Designing a minibinder against 16S rRNA (guanine(1405)-N(7))-methyltransferase

The site on this bacterial 16S rRNA (guanine(1405)-N(7))-methyltransferase posed a problem of mixed chemistry. Its helices and loops placed nonpolar side chains among charged residues and exposed backbone, so a binder had to cover greasy surface without leaving polar groups unpaired. All structures and binding outcomes described here came from computation, not experiment.

Target sequence: MLKIDKALALEQLIADVSNSSKYKDICPELINAIGTQELGKRRSLKEAVKATKNKLHQIGGAYLDGRDNQASWLAELSEAIKTGQPAQLKQSCRQIMENHASTRERLPILDEFYTVLFEQLPPIQSILDIACGLNPLALPWMPLTETPATYYAYDIYQHMMDFLAAYFELMQIAGQAQARDVIQTCPTQPVDLALLLKVLPCLEQVNKNAAHQLLHNLNARHIIVSYPIQSLGGKSKGMASYYEEHFKRLVSDDNWKIHKLEFSTELVFLIDTEQETT

Starting 67-residue binder: MTEEDRRLREFLEAYLDFREGRLDPEDESFRRLFREVLGTDDPDDIRSFFNQNNPFLDDLAERFFRR

Predicted starting complex, target first:
């Protein structure tokens, strides 16, 4: 492929990816970066386009119904809040969280997930949620100590993050929900807790050093890292032990206190970044 | 080779093709395989599983095909 033809191929790739309803909302700079990478690896434009779409899906998750549903979701949430019934709000949040694969997968364990995790933490007043998907809708399950709670939520889809910003206003949550490329720019504002839920393996596929860089550039006293766990054909294939060994290597040079928790579908590491004296 | 081993082989081959951009999870010819191994044939569930678990699936494939 000639060098001029590579520039034309990239323009064609960006056009093809941007024609997809699933990926059109992603910032062009990220599409350009990943598309350039995949054109360099693949033998055809068709293969590069498919690989680019798959990596963008990896970063943002499967956000399937976020396009024009936001007004109806906000109306439903507003009505649930007006009832004064916490169970109604939680029910509406569950239904909306089905629209992102990562949060859908957590719904079966959601009632225990944040309760168990927050029991291991001091009082939390601020959260940073990176590659958040629809996880901020789980706020009703999180015991936060300040009102208004401070919550920073970042993902790559503009319309999803606009919806979450409106949800923060309904819930009187301080902070921000904003579309942002967290791969290239790590948020460094101080927070009590950072959430990296089922995110690190996907980041490593885009940039091999991204997981390590993120963990070490965050300004958070506590970090929760999680990994998916699942059987294949009804049998364990060592997924939990694989991710535990991978995580241990990732943090092997750190003197952090780490507590492991295992749920039926999610393996969790709770990190306290305060270093003990040797 | 057991029927489970054959099914796992086919699944890992599909994963490798997906990683290389040669497989579309919406291709109906793989629906039964994905239902039997993952418990779902929803293309977005398949994409999410493959994308979230690349390092694990790469390692599993390497161990399986090196035998």
């Amino acid at each position: 492929m000639l060098k001029i033809d590579k520039a034309l191929a990239l323009e064609q790739l960006i056009a093809d990816v941007s024609n997809s309803s699933k990926y059109k909302d992603i910032c062009p700079e990220l599409i350009n970066a990943i598309g350039t990478q995949e054109l360099g690896k693949r033998r055809s434009l068709k293969e590069a386009v498919k690989a680019t779409k798959n990596k963008l899906h990896q970063i943002g998750g499967a956000y399937l119904d976020g396009r024009d549903n936001q007004a109806s979701w906000l109306a439903e949430l507003s009505e649930a809040i007006k009832t004064g019934q916490p169970a109604q709000l939680k029910q509406s949040c569950r239904q909306i969280m089905e629209n992102h694969a990562s949060t859908r997968e957590r719904l079966p364990i959601l009632d225990e997930f944040y309760t168990v995790l927050f029991e291991q933490l001091p009082p939390i007043q601020s959260i940073l949620d990176i590659a958040c998907g629809l996880n901020p809708l789980a706020l009703p399950w999180m015991p936060l100590t300040e009102t208004p709670a401070t919550y920073y939520a970042y993902d790559i889809y503009q319309h999803m993050m606009d919806f979450l910003a409106a949800y923060f206003e309904l819930m009187q949550i301080a902070g921000q929900a904003q579309a942002r490329d967290v791969i290239q720019t790590c948020p460094t504002q101080p927070v009590d807790l950072a959430l990296l839920l089922k995110v690190l393996p996907c980041l490593e596929q885009v940039n091999k050093n991204a997981a390590h860089q993120l963990l070490h550039n965050l300004n958070a006293r506590h970090i929760i890292v999680s990994y998916p766990i699942q059987s294949l054909g009804g049998k364990s294939k060592g997924m939990a032990s694989y991710y535990e060994e991978h995580f241990k290597r990732l943090v092997s040079d750190d003197n952090w206190k780490i507590h492991k928790l295992e749920f039926s579908t999610e393996l969790v590491f709770l990190i306290d970044t305060e270093q003990e004296t040797t | 080779m057991t029927e489970e081993d054959r099914r796992l082989r086919e699944f890992l081959e599909a994963y490798l093709d997906f990683r290389e951009g040669r497989l579309d999870p919406e291709d109906e010819s793989f629906r039964r395989l994905f239902r039997e191994v993952l418990g779902t044939d929803d293309p977005d569930d398949i994409r999410s599983f493959f994308n979230q678990n690349n390092p694990f699936l790469d390692d599993l494939a390497e161990r399986f095909f090196r035998r």

Each candidate was built from and compared with the template, the best design up to that point. Mutated residues belong to the binder, and their contact partners to the target.

The first candidate combined Leu38Ala, Asp45Asn and Phe49Met. The Leu38 backbone had hydrogen-bonded to target Gln230, Asp45 had formed a salt bridge with Arg104, and Phe49 had rested against Gln230, Leu232 and Met239. The predicted effect was strongly negative. No reliable binding pose emerged, and the loss of the charge could not be separated from the other changes.

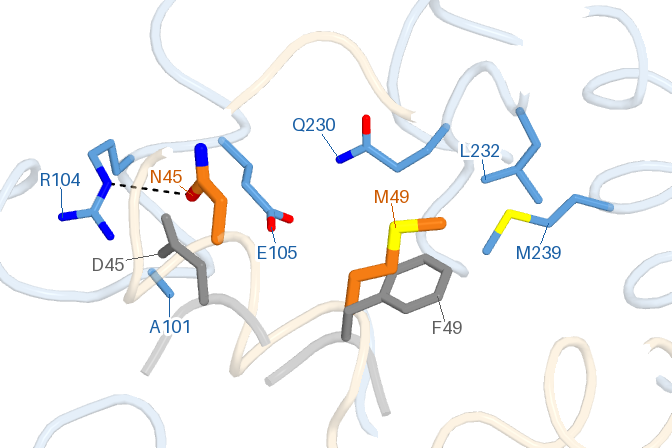
Phe49Met and Asp45Asn near target Arg104, Gln230, Leu232 and Met239, with old side chains gray, new ones orange and target residues blue. Each close-up shows one of several predicted models, with close polar atoms joined by dashes; the text goes by what most predictions agree on, which may be fewer bonds.

Gln52Val, in helix 3, replaced a glutamine that only grazed its target neighbors, among them Glu105, Lys198 and Pro228. It was predicted to be harmful. Valine settled against Pro228, and binder Asn54 gained a hydrogen bond to target Gln205, so the contacts did not explain the decline.

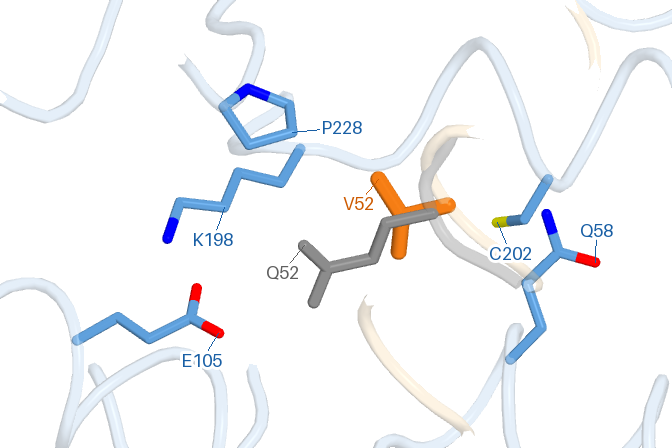
Gln52Val among target Glu105, Lys198, Cys202 and Pro228.

Leu8His changed a helix 1 residue that brushed target Lys237. The predicted effect was large and negative, and the binder could not be placed with confidence. So light a contact hardly accounted for this; perhaps leucine supported the binder's own fold.

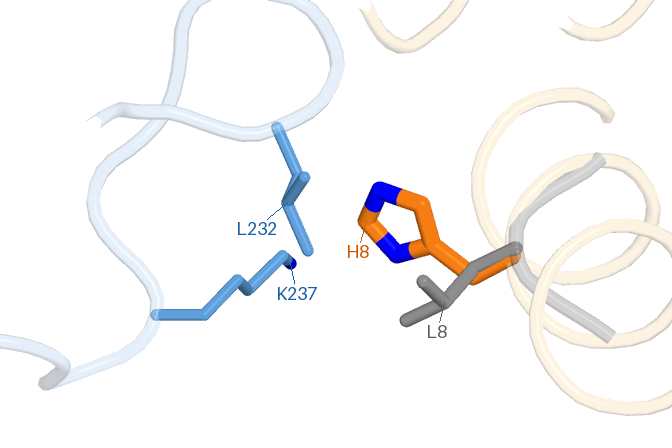
Leu8His laid onto the earlier design's pose, beside target Leu232 and Lys237.

Phe11Leu removed a helix 1 ring that lay against target Leu232. The predicted effect was negative. Leucine scarcely reached Leu232, suggesting that the larger ring was needed to cover this nonpolar side chain.

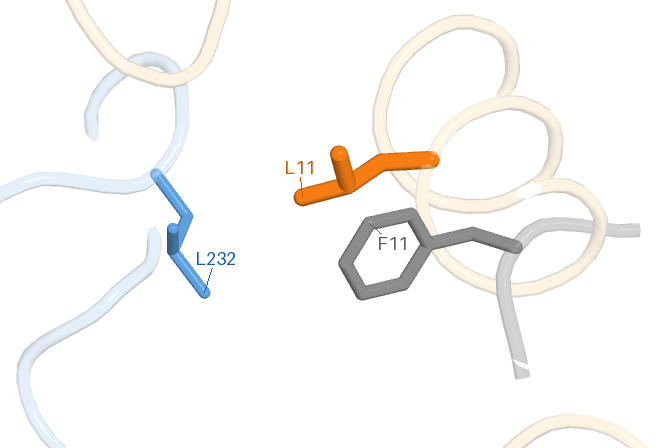
Phe11Leu next to target Leu232.

Ser48Tyr, Asn54Ser and Phe56Tyr came together in helix 3. Ser48 had skimmed target His57, Ala62 and Ala101, Asn54 had touched Gln205, and Phe56 had lain against Lys237, Met239 and Tyr242. The set was predicted to be helpful and became the template. Tyr48 covered target Ala62, Ala101 and Ser102, Ser54 hydrogen-bonded to Gln205, and Tyr56 bonded to the Lys237 backbone while staying against Met239 and Tyr242. Binder Gln52 also gained a hydrogen bond. Fuller packing and added polar pairing probably contributed, though no mutation could be credited alone.

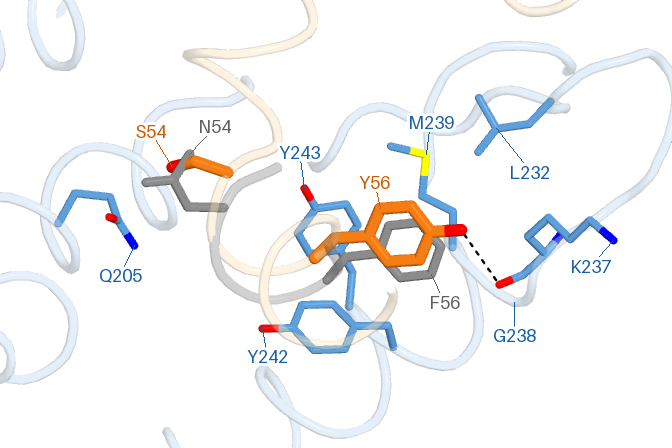
Phe56Tyr and Asn54Ser with target Gln205, Lys237, Met239 and Tyr242.

Leu38Ser and Ser54His altered residues hydrogen-bonded to target Gln230 and Gln205, respectively. Their predicted effect was negative. His54 met Pro201 and Gln205 and bonded to the Pro201 backbone, but Ser38 held no lasting contact. The binder shifted, and its Phe49 left target Met239, losses that may have outweighed the new contacts.

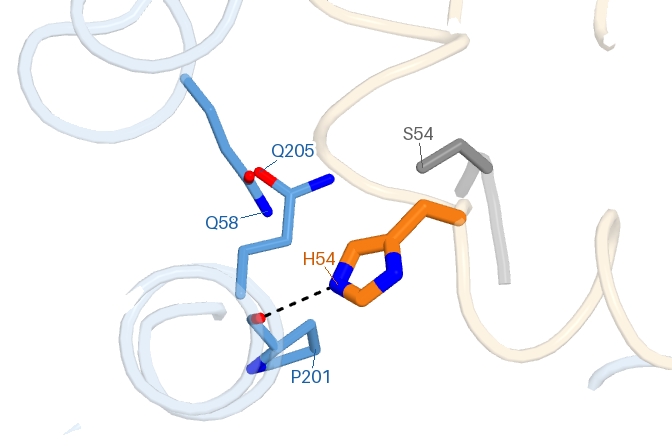
Ser54His near target Gln58, Pro201 and Gln205.

The next candidate carried Val37Asn and Asn53Met. Val37, in helix 2, had touched target Leu232 and paired backbone to backbone with Gly233; Asn53 had touched Met239 and hydrogen-bonded to Tyr243. The pair was predicted to be harmful. Asn37 made only glancing contact, Met53 kept Met239 without the Tyr243 bond, and binder Phe49 lost target Leu232 and Met239. Either mutation might have loosened this patch.

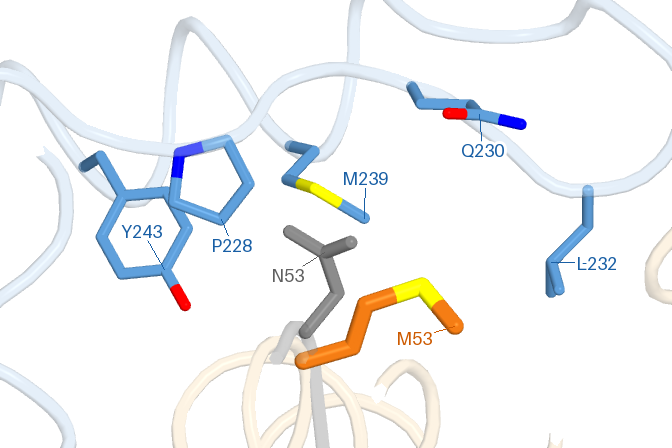
Asn53Met among target Pro228, Leu232, Met239 and Tyr243.

Gln52Glu put a charge on a residue that now hydrogen-bonded to the backbone of target Lys198. The predicted effect was negative. Glutamate formed a salt bridge with Lys198 and touched Pro228, but sat near target Glu105. Repulsion and the cost of burying a charge plausibly exceeded the gain.

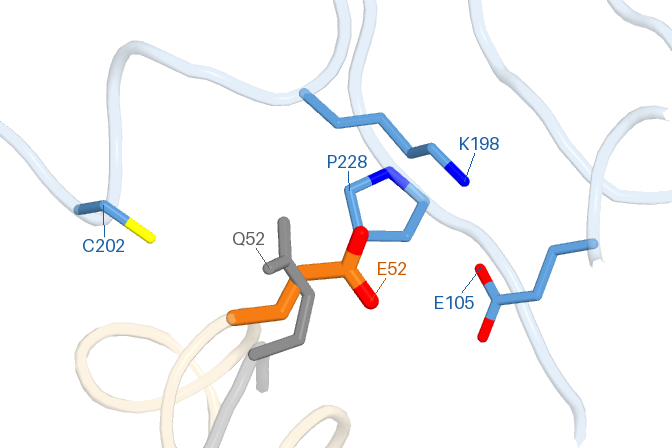
Gln52Glu with target Glu105, Lys198 and Pro228.

Phe18Trp was paired with Gln52Val. Phe18 had no stable target contact in this template, while Gln52 bonded to the Lys198 backbone. Predicted to be helpful, both mutations were carried forward. Trp18 reached target Gln58 and Val52 met Pro228; binder Tyr48 gained a hydrogen bond to target Ser102, while Ser54 lost its bond to Gln205. Valine's earlier result pointed toward the larger ring as the source of the gain, but the template had changed in between, leaving this uncertain.

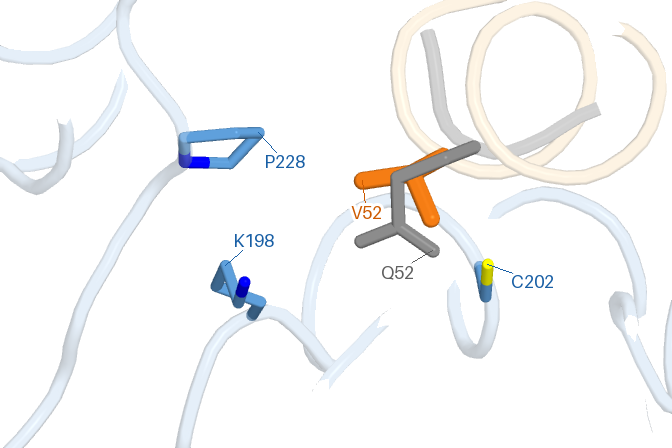
Gln52Val beside target Lys198, Cys202 and Pro228.

Phe49Met, now alone, replaced the ring lying against target Gln230, Leu232 and Met239. It was predicted to be very harmful. Methionine retained only Gln230, and binder Leu38 lost its backbone bond to that residue. A flexible chain apparently could not replace the broad aromatic face.

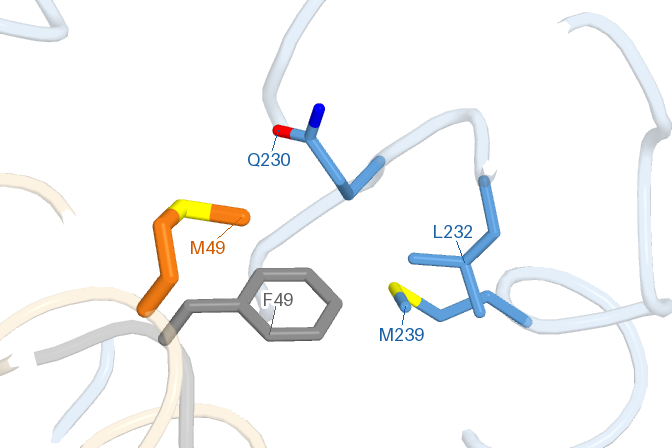
Phe49Met with target Gln230, Leu232 and Met239.

Phe49Leu put a branched side chain in place of the same ring and its contacts. The predicted effect was again strongly negative. Leucine touched only target Gln230, the pose moved, and binder Leu38 lost its bond. Together, the substitutions suggested that this position needed the ring's size and shape as well as its hydrophobicity.

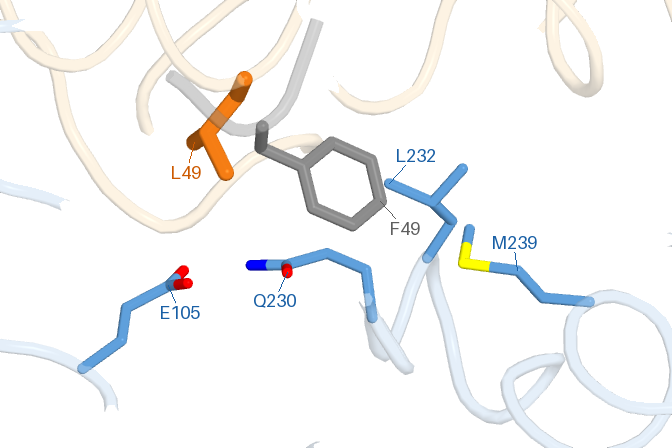
Phe49Leu with target Glu105, Gln230, Leu232 and Met239.

Asn51Ser shortened a helix 3 residue that touched target Gln58 and hydrogen-bonded to its backbone. The predicted effect was positive, making this the new template. Serine bonded to the backbones of Gln58 and Ile59, and binder Trp18 gained packing and a hydrogen bond with target His57. The smaller side chain probably let this region fit more closely.

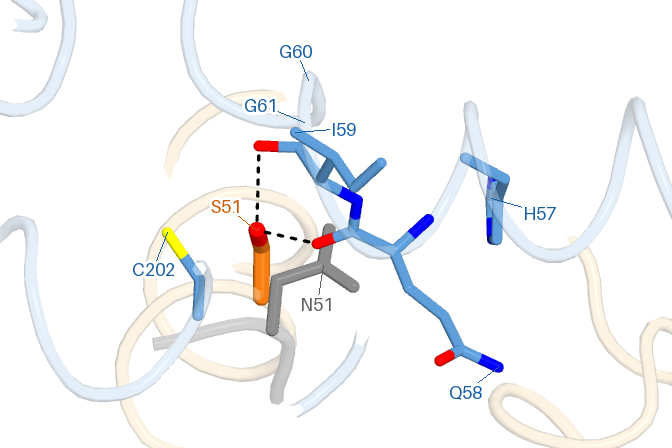
Asn51Ser alongside target His57, Gln58, Ile59 and Gly60.

Arg19Lys and Asn53Pro followed. Arg19 had leaned on target Gln58 and bonded to it through its own backbone, while Asn53 engaged Met239 and Tyr243. The combination was predicted to be severely harmful. Lys19 hardly reached Gln58, Pro53 kept Met239 but not the Tyr243 bond, and binder Leu38 lost its bond to target Gln230. Proline, lacking a backbone NH, may also have strained helix 3.

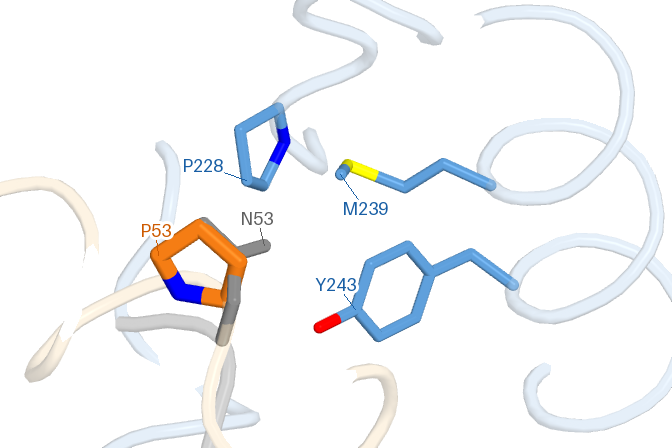
Asn53Pro near target Pro228, Met239 and Tyr243.

Another candidate joined Asp42Glu, Tyr48His and Val52Ile. Loop residue Asp42 had formed a salt bridge with target Arg104; Tyr48 had covered Ala62, Ala101 and Ser102 and bonded to Lys198; Val52 had touched Pro228. The set was predicted to be harmless but no improvement, so the template stayed. Glu42 lost the bridge, His48 kept the packing and bonded to target Glu105 instead, and Ile52 added contact with Lys198. Gains and losses may have cancelled.

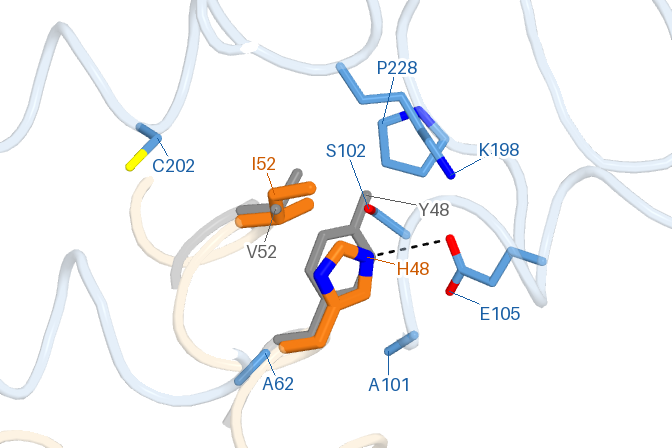
Tyr48His and Val52Ile among target Ala62, Ala101, Ser102, Glu105, Lys198 and Pro228.

Trp18Ser and Arg47His replaced the ring engaging target His57 and Gln58 and an arginine resting on Gly61. A large negative effect was predicted. Ser18 had no persistent partner, although His47 touched and hydrogen-bonded to target His57. Loss of the indole surface was a likely cause, though it was not tested separately.

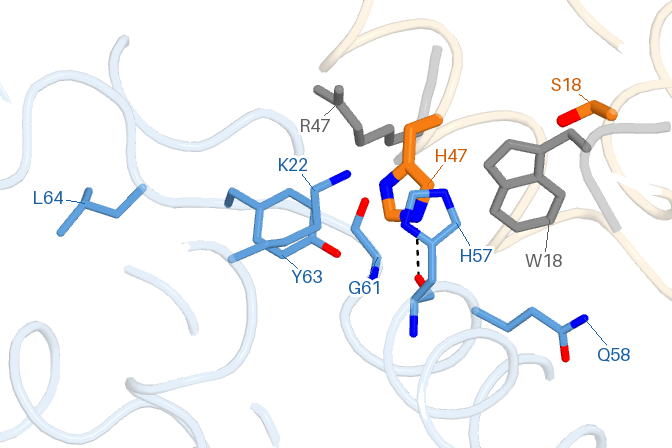
Arg47His and Trp18Ser with target His57, Gln58 and Gly61.

Leu38Glu and Tyr48Ala changed the residue bonded to target Gln230 and the ring spanning Ala62, Ala101, Ser102 and Lys198. They were predicted to be very harmful. Glu38 merely skirted the Gln230 loop, Ala48 held no steady contact, and binder Trp18 lost target His57. The pair seemed to weaken separate parts of the interface at once.

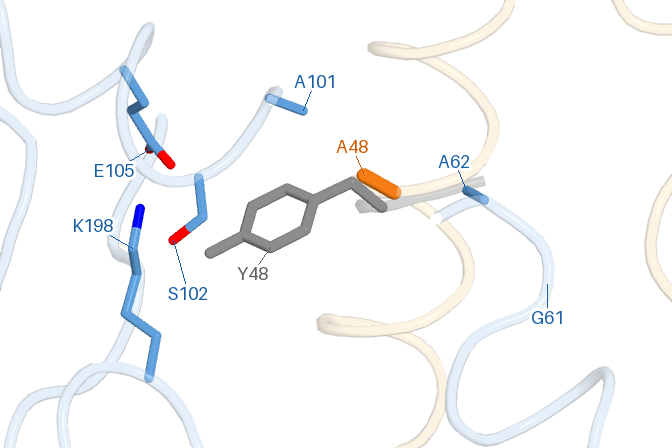
Tyr48Ala near target Ala62, Ala101, Ser102 and Lys198.

Leu8Trp, Asp45Met and Asn53Ile were tried together. Leu8 had rested on target Lys237, Asp45 had paired with Arg104, and Asn53 had engaged Met239 and Tyr243. The predicted effect was strongly negative. Trp8 moved onto target Leu232, Met45 lay against Ala101 and Arg104, and Ile53 met Pro228, Leu232 and Met239. This packing apparently could not repay the lost salt bridge and Tyr243 bond, or the contacts that binder Phe11 and Leu38 also gave up.

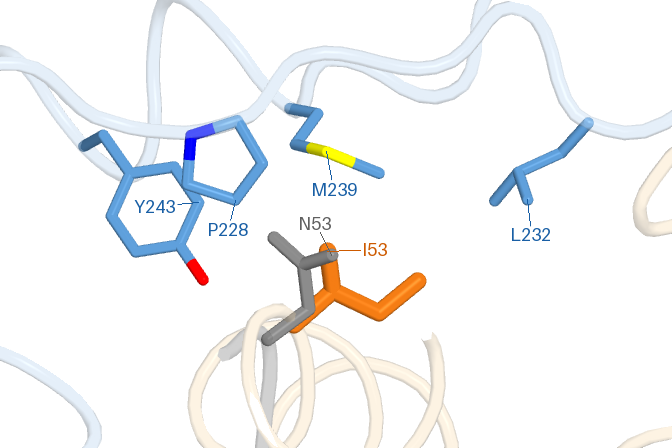
Asn53Ile among target Pro228, Leu232, Met239 and Tyr243.

The best design overall was the template established by Asn51Ser, which also carried Phe18Trp, Ser48Tyr, Gln52Val, Asn54Ser and Phe56Tyr. It was predicted to bind far better than the starting design, with a confidently modelled interface.

Final sequence: MTEEDRRLREFLEAYLDWREGRLDPEDESFRRLFREVLGTDDPDDIRYFFSVNSPYLDDLAERFFRR

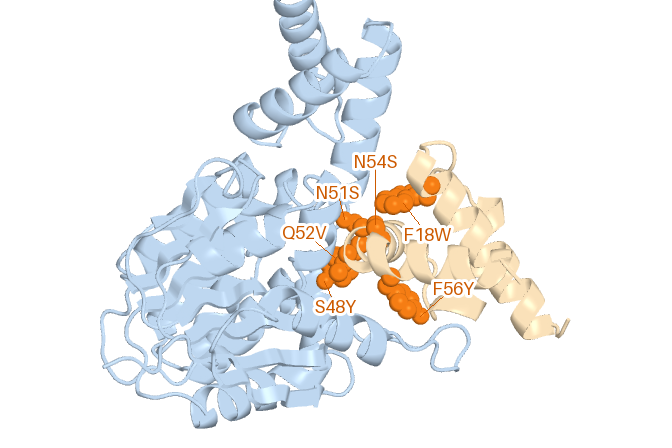
The final complex, with the target pale blue, the binder pale orange and side chains that differ from the start as orange spheres.

The predictions favored an interface carried by binder helix 3, with aromatic side chains over the target's nonpolar surface. The clearest cases were Phe49 against target Gln230, Leu232 and Met239 and, from helix 1, Phe11 against Leu232. They also favored a small polar serine at binder position 51, facing the backbone of target Gln58 and Ile59, and keeping leucine at position 8. Support for tryptophan at 18, a polar ring at 48 and tyrosine at 56 came only from combined mutations, as did the case for retaining binder Val37 and Leu38 along the target's Gln230 loop, Asp45 opposite Arg104, and Asn53 opposite Tyr243. Valine at 52 depended on context. The predictions disfavored replacing the interface rings with nonaromatic side chains, placing an acid at 52 beside target Glu105, and combinations that traded paired polar groups for hydrophobic bulk or put proline within helix 3.